Shaping a nanobody against a DUF3775 domain

The surface this nanobody covers on its target, a DUF3775 domain-containing protein from Sphingomonadales, is formed by helices and the loops beside them. It is rich in acidic side chains, with exposed phenylalanines among them. The structures and binding effects described here, however plausible, are computed and have not been measured.

Target sequence: MDRRSILASLLAFDRPLPELNDALDGLEWSDEPVETLRRTHIAAVVRRFAAATLTAGEVEAWASLVESREDLGFEPRHEEAIADALFDLGNPDLQGALHEIVDDLLEALEG

Starting nanobody: DVQLQASGGGSVQAGGSLRLSCVASQNISDFVGMGWYRQVPGSQRERVALISKDRTLYAGSVEGRFTISRDNAKNSIYLQMNNLKPEDSAVYYCRALKGRNYWGQGTQVTVSS

A model of the two together, with the target as the first chain:
Amino acid sequence: MDRRSILASLLAFDRPLPELNDALDGLEWSDEPVETLRRTHIAAVVRRFAAATLTAGEVEAWASLVESREDLGFEPRHEEAIADALFDLGNPDLQGALHEIVDDLLEALEG
Amino acid sequence: DVQLQASGGGSVQAGGSLRLSCVASQNISDFVGMGWYRQVPGSQRERVALISKDRTLYAGSVEGRFTISRDNAKNSIYLQMNNLKPEDSAVYYCRALKGRNYWGQGTQVTVSS
Repeated sequence: MDRRSILASLLAFDRPLPELNDALDGLEWSDEPVETLRRTHIAAVVRRFAAATLTAGEVEAWASLVESREDLGFEPRHEEAIADALFDLGNPDLQGALHEIVDDLLEALEG
Repeated sequence: DVQLQASGGGSVQAGGSLRLSCVASQNISDFVGMGWYRQVPGSQRERVALISKDRTLYAGSVEGRFTISRDNAKNSIYLQMNNLKPEDSAVYYCRALKGRNYWGQGTQVTVSS
């Protein structure tokens, strides 16, 4: 798969993290943003957590992996909302309490 | 583009302190957020401390021992690291967000028992 397709798959979180990590490890280093992290990507992950199709640990690991990429842009004019959401999702102190903030997260991302 | 220069690493005995600095090439008030991450060989980078305009976040493993701060006049963030433990040994990276993530080169911290 090419870089754009791998990053799109990462953002959609449409594969298990081990597969995404393997694919990302195969890429040559780049700091050119070829895909954009959007509020809709994060909201979809939050909804899957709320639906119990993702665990809090998977969500934390996903948020950390997305933040580590130098080849992702952030949605224009919504960087703060995205950064705040990732801040919460990647917070190990909230892992056991993530379900308590789902509605607040979705309101900040979609409101 | 944004460039970040991290410094202040070194070797210290357990229980000691270090202060890391990260200087940005532009006004840090323009960044959505900044932070410190660390990495040991063979592992993923992990969050250590993040700072945005309204909030700070710390990894549970550094709670009460590390303090992140920001000085807009010097275009810098800092990480005050107290009561260091051998498990804090890592390369520490500065990160800033403006449209995309920017990363510094890293500074080595080594804590001996």

Numbering is sequential along each chain and follows no antibody scheme. All mutations are in the nanobody. Each candidate is built from and compared with the reference, the best design so far, which is initially the starting sequence.

There is reason to expect that A59Y with L97I makes binding much weaker. In the reference, CDR3 residue Leu97 rests against the target's Phe74, while Ala59 in CDR2 has no steady partner. The candidate yields no reliable pose, so neither the branched isoleucine nor the large tyrosine can be singled out.

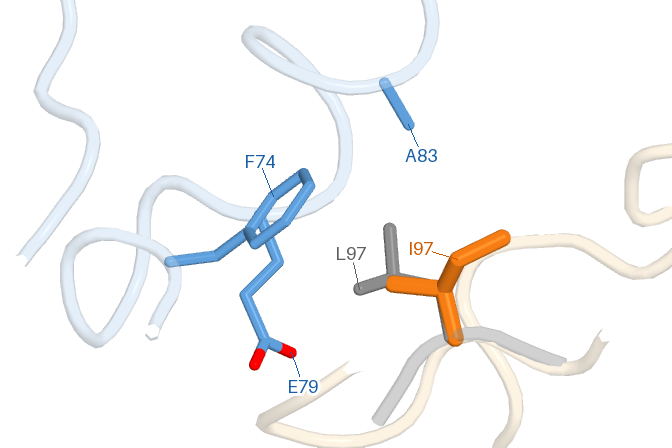
L97I overlaid on the reference pose near target Phe74, Glu79 and Ala83, with the old side chain gray, the new one orange and target residues blue. In every panel, a dashed line is a polar contact in that particular model; only those that persist from model to model count as bonds in the text.

Against the target, the R95E and R100Y variant is predicted to perform far worse than the reference. In CDR3, Arg95 normally forms a salt bridge with the target's Glu67, and Arg100 hydrogen-bonds to the backbone of its Asp31 and Glu70. No dependable complex emerges, plausibly because acid would now face acid as positive charge is withdrawn.

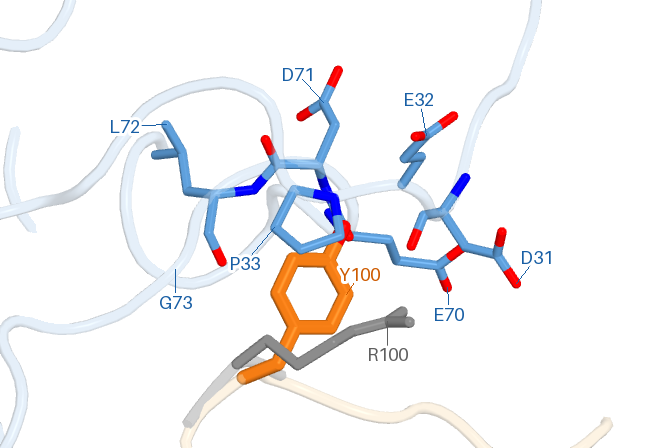
R100Y overlaid on the reference pose near target Asp31, Pro33 and Glu70.

Together, R55K, R100V and N101L are computed to be highly unfavorable for binding. The reference uses Arg55 to pair with the target's Asp84 and Asp88, and Arg100 and Asn101 to hydrogen-bond to target backbone. Valine and leucine side chains cannot donate such bonds, which may be why the model finds no clear placement.

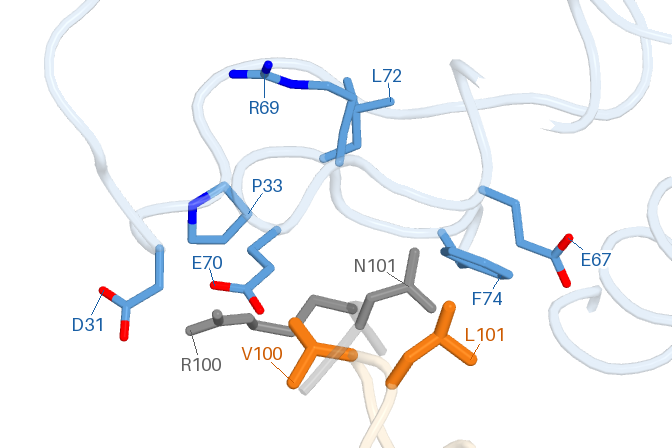
R100V and N101L beside target Asp31, Glu67, Glu70 and Phe74.

Consider R55M with L97W, which tends to worsen predicted binding. Methionine gives up the salt bridges of Arg55, and tryptophan may crowd the place where Leu97 meets the target's Phe74. With the pose uncertain, both explanations are tentative.

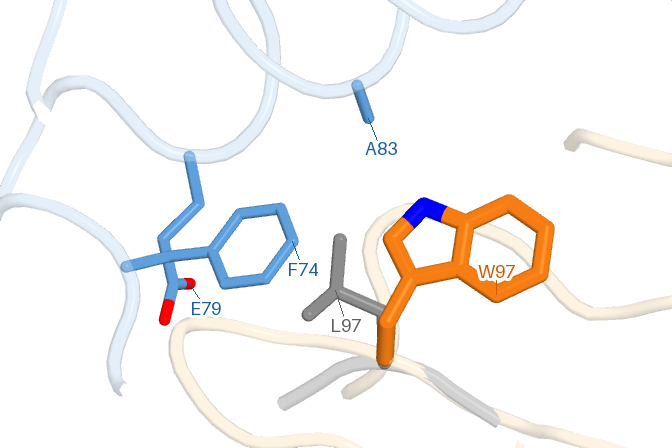
L97W overlaid on the reference pose near target Phe74, Glu79 and Ala83.

There is reason to expect that L50W, L57I and R100Y together weaken binding. Both CDR2 leucines originally lie against the target's Phe87. Their replacements keep that contact and reach its Asp84, but the nanobody shifts. Tyr100 touches the target's Pro33 without the arginine's hydrogen bonds, and nanobody Gly99 loses its backbone bond to target Phe74. The CDR3 losses seem to outweigh the new contacts.

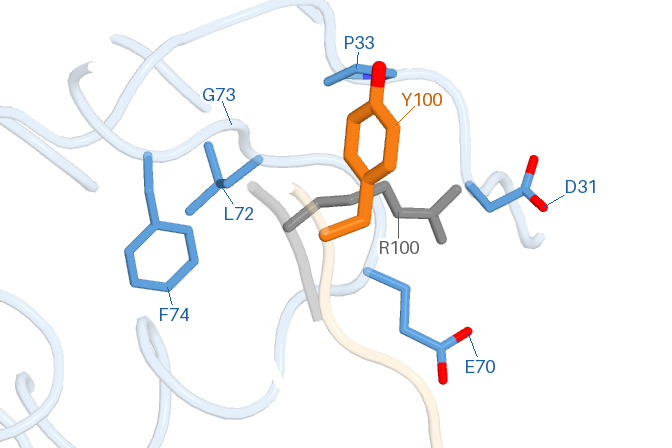
R100Y beside target Asp31, Pro33 and Glu70.

The L57W and R100A variant is predicted to fall far short of the reference. It puts a bulky ring where Leu57 meets the target's Phe87 and Asn91, and removes the side chain that reaches its Asp31 and Glu70. Either change could explain the lack of a settled pose.

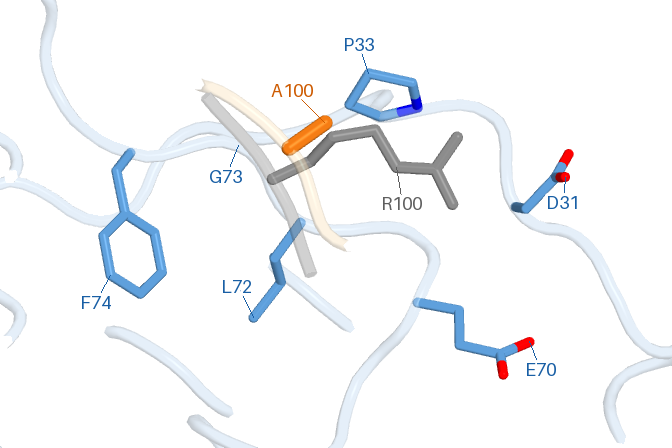
R100A beside target Asp31, Pro33 and Glu70.

V32I with D54R is modelled as unfavorable for binding. Val32 in CDR1 sits against the target's Glu79 and Glu80, and Asp54 in CDR2 lies near the like charge of Glu80. Reversing that charge looks attractive, yet the candidate has no trustworthy pose and the contacts offer no explanation.

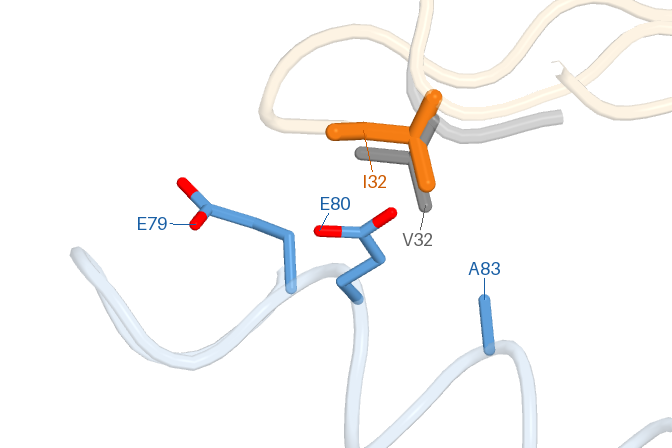
V32I beside target Glu79, Glu80 and Ala83.

Consider K53R with L57V, which is expected to worsen binding. Arg53 keeps the lysine's salt bridge to the target's Glu80. Val57 still meets the target's Phe87 and Asn91, and also reaches Leu94. These contacts do not account for the decline, and the starting design remains the reference.

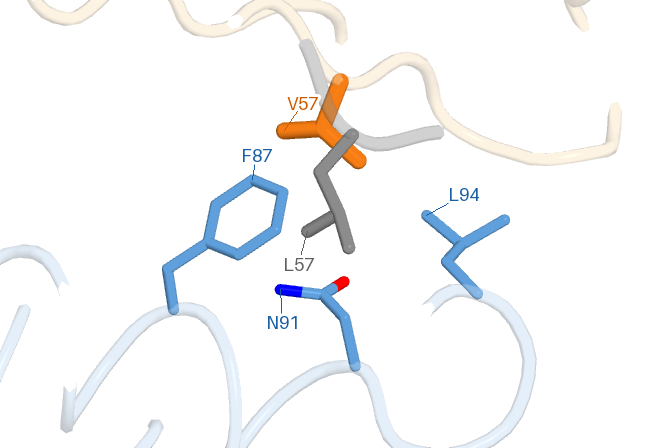
L57V beside target Phe87, Asn91 and Leu94.

There is reason to expect that K98R makes binding stronger. Lysine and arginine alike only graze the target's Glu79 from this CDR3 position. Elsewhere, nanobody Lys53 gains a backbone hydrogen bond to target Glu80, and nanobody Asn101 bonds to the backbone of target Arg69. The benefit may therefore be indirect. This candidate becomes the reference.

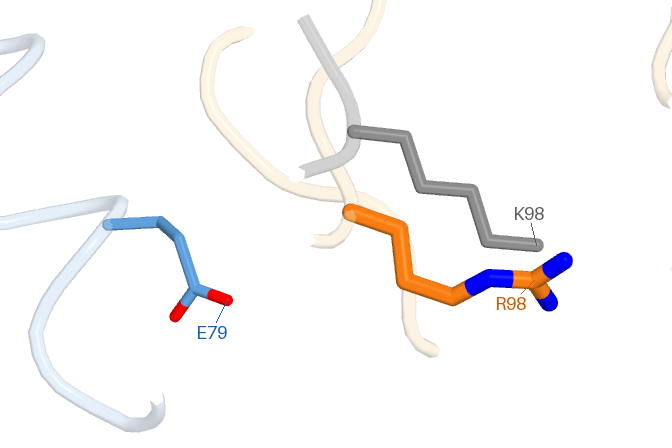
K98R beside target Glu79.

Against the target, the G33L and R100F variant is predicted to perform far worse than the reference. Gly33 in CDR1 only brushes the target's Ala83, whereas Arg100 bonds to the backbone of its Asp31. Phenylalanine cannot supply that bond and leucine adds bulk, but without a credible pose their effects cannot be separated.

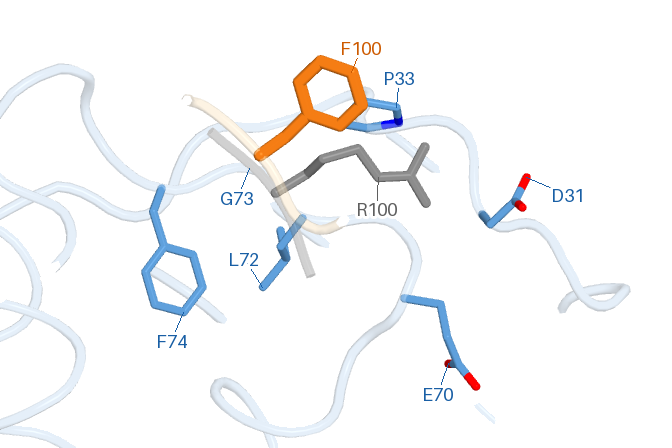
R100F beside target Asp31, Pro33 and Glu70.

S52N with L57R is computed to be favorable for binding. Asn52 keeps the serine's contact with the target's Glu80 and hydrogen bond to Asp84. Arg57 lies against the target's Phe87 as leucine did, and adds salt bridges to Asp84 and Asp88. Arginine's long chain and charged tip seem well suited to a ring flanked by acids. Nanobody Arg55 meanwhile trades target Asp88 for Glu80 and Asp84. Both mutations enter the reference.

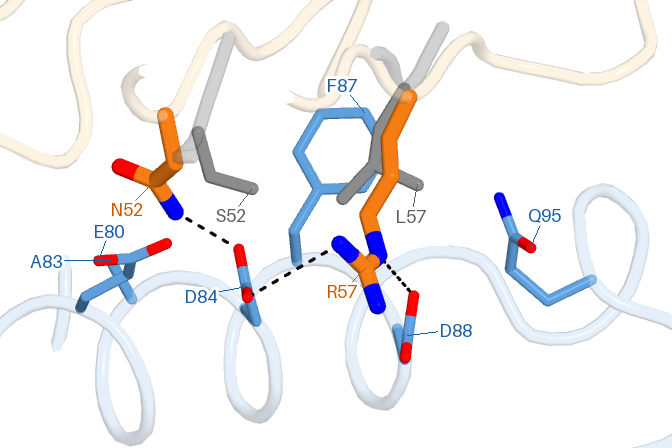
L57R and S52N beside target Glu80, Asp84, Phe87 and Asp88.

Consider L50S, N52S and R95L, which together tend to improve predicted binding. Ser50 still touches the target's Phe87 despite its smaller size, and the restored Ser52 hydrogen-bonds to target Glu80 where asparagine bonded to Asp84. Leu95 gives up the salt bridge to the target's Glu67 and hardly reaches it. The contacts do not readily explain the gain, but that bridge appears dispensable here. All three mutations are carried forward.

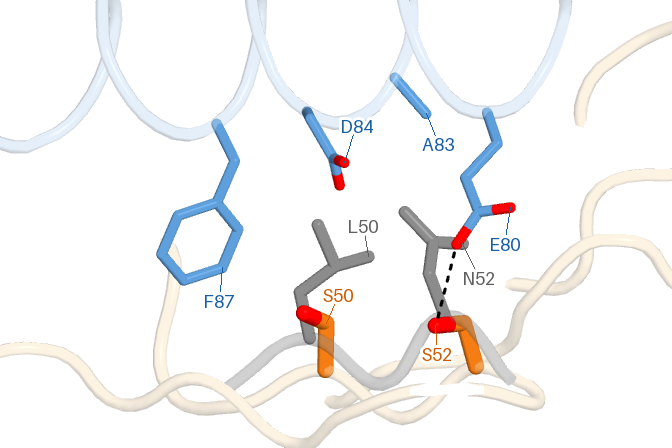
N52S and L50S beside target Glu80, Asp84 and Phe87.

There is reason to expect that G33L with R55H strengthens binding. Leu33 lightly touches the target's Ala83 and Asp84, where glycine had no steady contact. His55 replaces a salt bridge to target Asp84 with a hydrogen bond and leans against Glu80. With Arg57 now serving Asp84, a second arginine may be unnecessary. This becomes the reference, and its tolerance of Leu33 suggests that R100F or the earlier background was at fault when G33L was first tried.

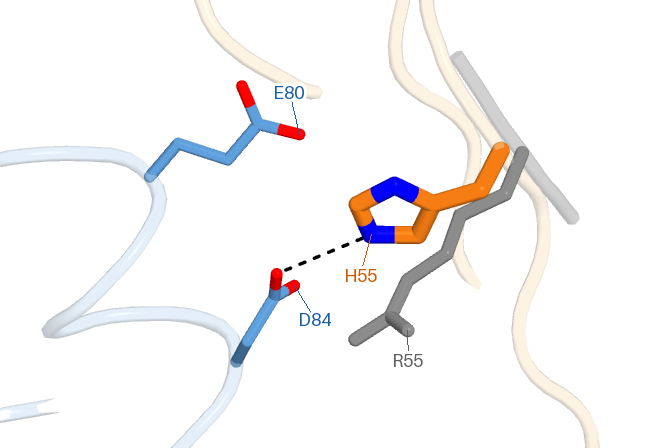
R55H beside target Glu80 and Asp84.

The L97Q and R100P variant is predicted to perform far below the reference. Gln97 keeps the leucine's contacts with the target's Phe74 and Glu79. Pro100 meets only target Pro33, forfeiting the arginine's salt bridges to Asp31 and Glu70, and nanobody Gly99 loses its backbone bond to target Glu79. Proline may both remove polar contacts and distort the loop, though the glutamine could contribute.

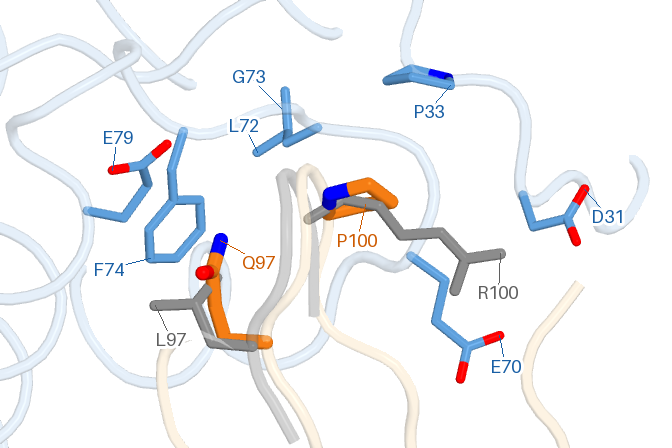
R100P and L97Q beside target Asp31, Glu70, Phe74 and Glu79.

S50G with N101H is modelled as highly unfavorable for binding. Gly50 nearly loses the serine's contact with the target's Phe87. His101 retains the asparagine's hydrogen bond to the backbone of target Glu67 and its contact with Phe74. Looser packing at Phe87 may matter, but the contacts hardly explain so large a drop.

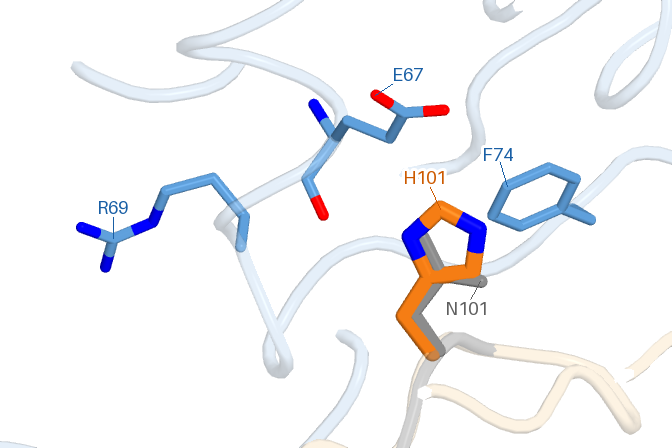
N101H beside target Glu67, Arg69 and Phe74.

Consider A59V with R100N, which tends to leave predicted binding about where it was. Val59 rests on the target's Phe87 and Asn91, which alanine only skims. Asn100 replaces the salt bridges to target Asp31 and Glu70 with hydrogen bonds to their backbone. A neutral polar residue may suffice here, or the valine may offset a loss. The reference is unchanged.

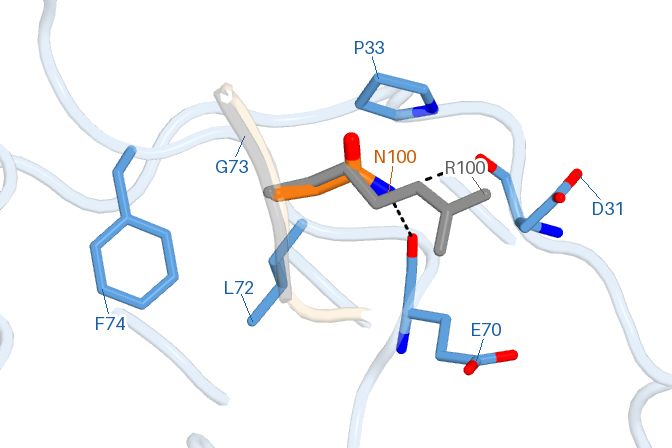
R100N beside target Asp31, Pro33 and Glu70.

There is reason to expect that R57V makes binding weaker. Valine still touches the target's Phe87, but the salt bridges to Asp84 and Asp88 disappear, as does the contact between nanobody Ser50 and Phe87. Because this mutation stands alone, it supports the inference that arginine's reach and charge matter here. Arg57 stays.

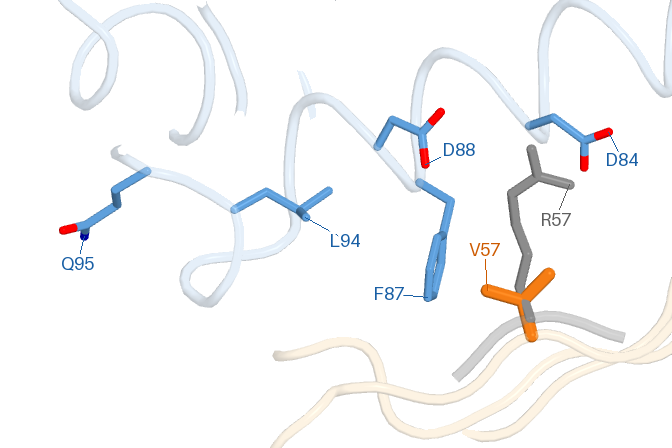
R57V beside target Asp84, Phe87 and Asp88.

The best design overall carries G33L, L50S, R55H, L57R, R95L and K98R. It has a confidently modelled interface and is predicted to bind far better than the starting nanobody.

Final sequence: DVQLQASGGGSVQAGGSLRLSCVASQNISDFVLMGWYRQVPGSQRERVASISKDHTRYAGSVEGRFTISRDNAKNSIYLQMNNLKPEDSAVYYCLALRGRNYWGQGTQVTVSS

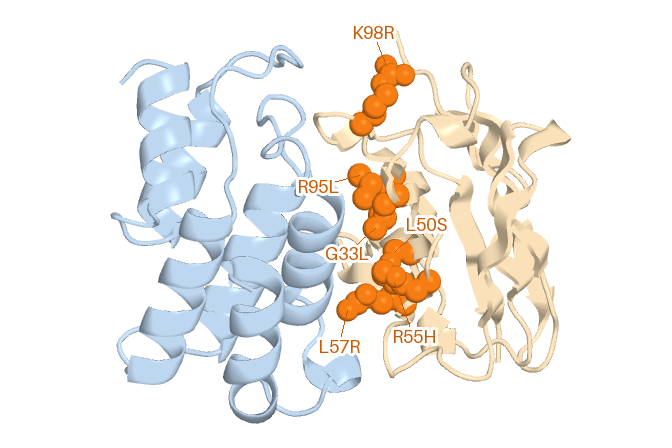
The final complex, with the target pale blue, the nanobody pale orange and side chains that differ from the start shown as orange spheres.

The predictions favor a binder that covers the target's phenylalanines while offering polar partners to the acids around them. In CDR2, that means arginine at 57, lying against target Phe87 and pairing with Asp84 and Asp88, with serines at 50 and 52 and histidine at 55 alongside. In CDR3, they favor arginine at 98 and retaining Leu97, Gly99 and Asn101 around target Phe74. Position 100 appears to need a hydrogen-bond donor, arginine or perhaps asparagine, that reaches target Asp31 and Glu70. Framework residues Tyr37, Arg47 and Trp103, never varied, also engage the target around Glu67.

The predictions argue against valine at 57 and, less directly, against aromatic or nonpolar residues at 100, glutamate at 95 and glycine at 50, all of which were tried only alongside other mutations. They also give no support to adding positive charge indiscriminately, since designs that give up arginine at 55 or 95 can improve. On this acidic surface, where a charge sits seems to matter more than how much the binder carries.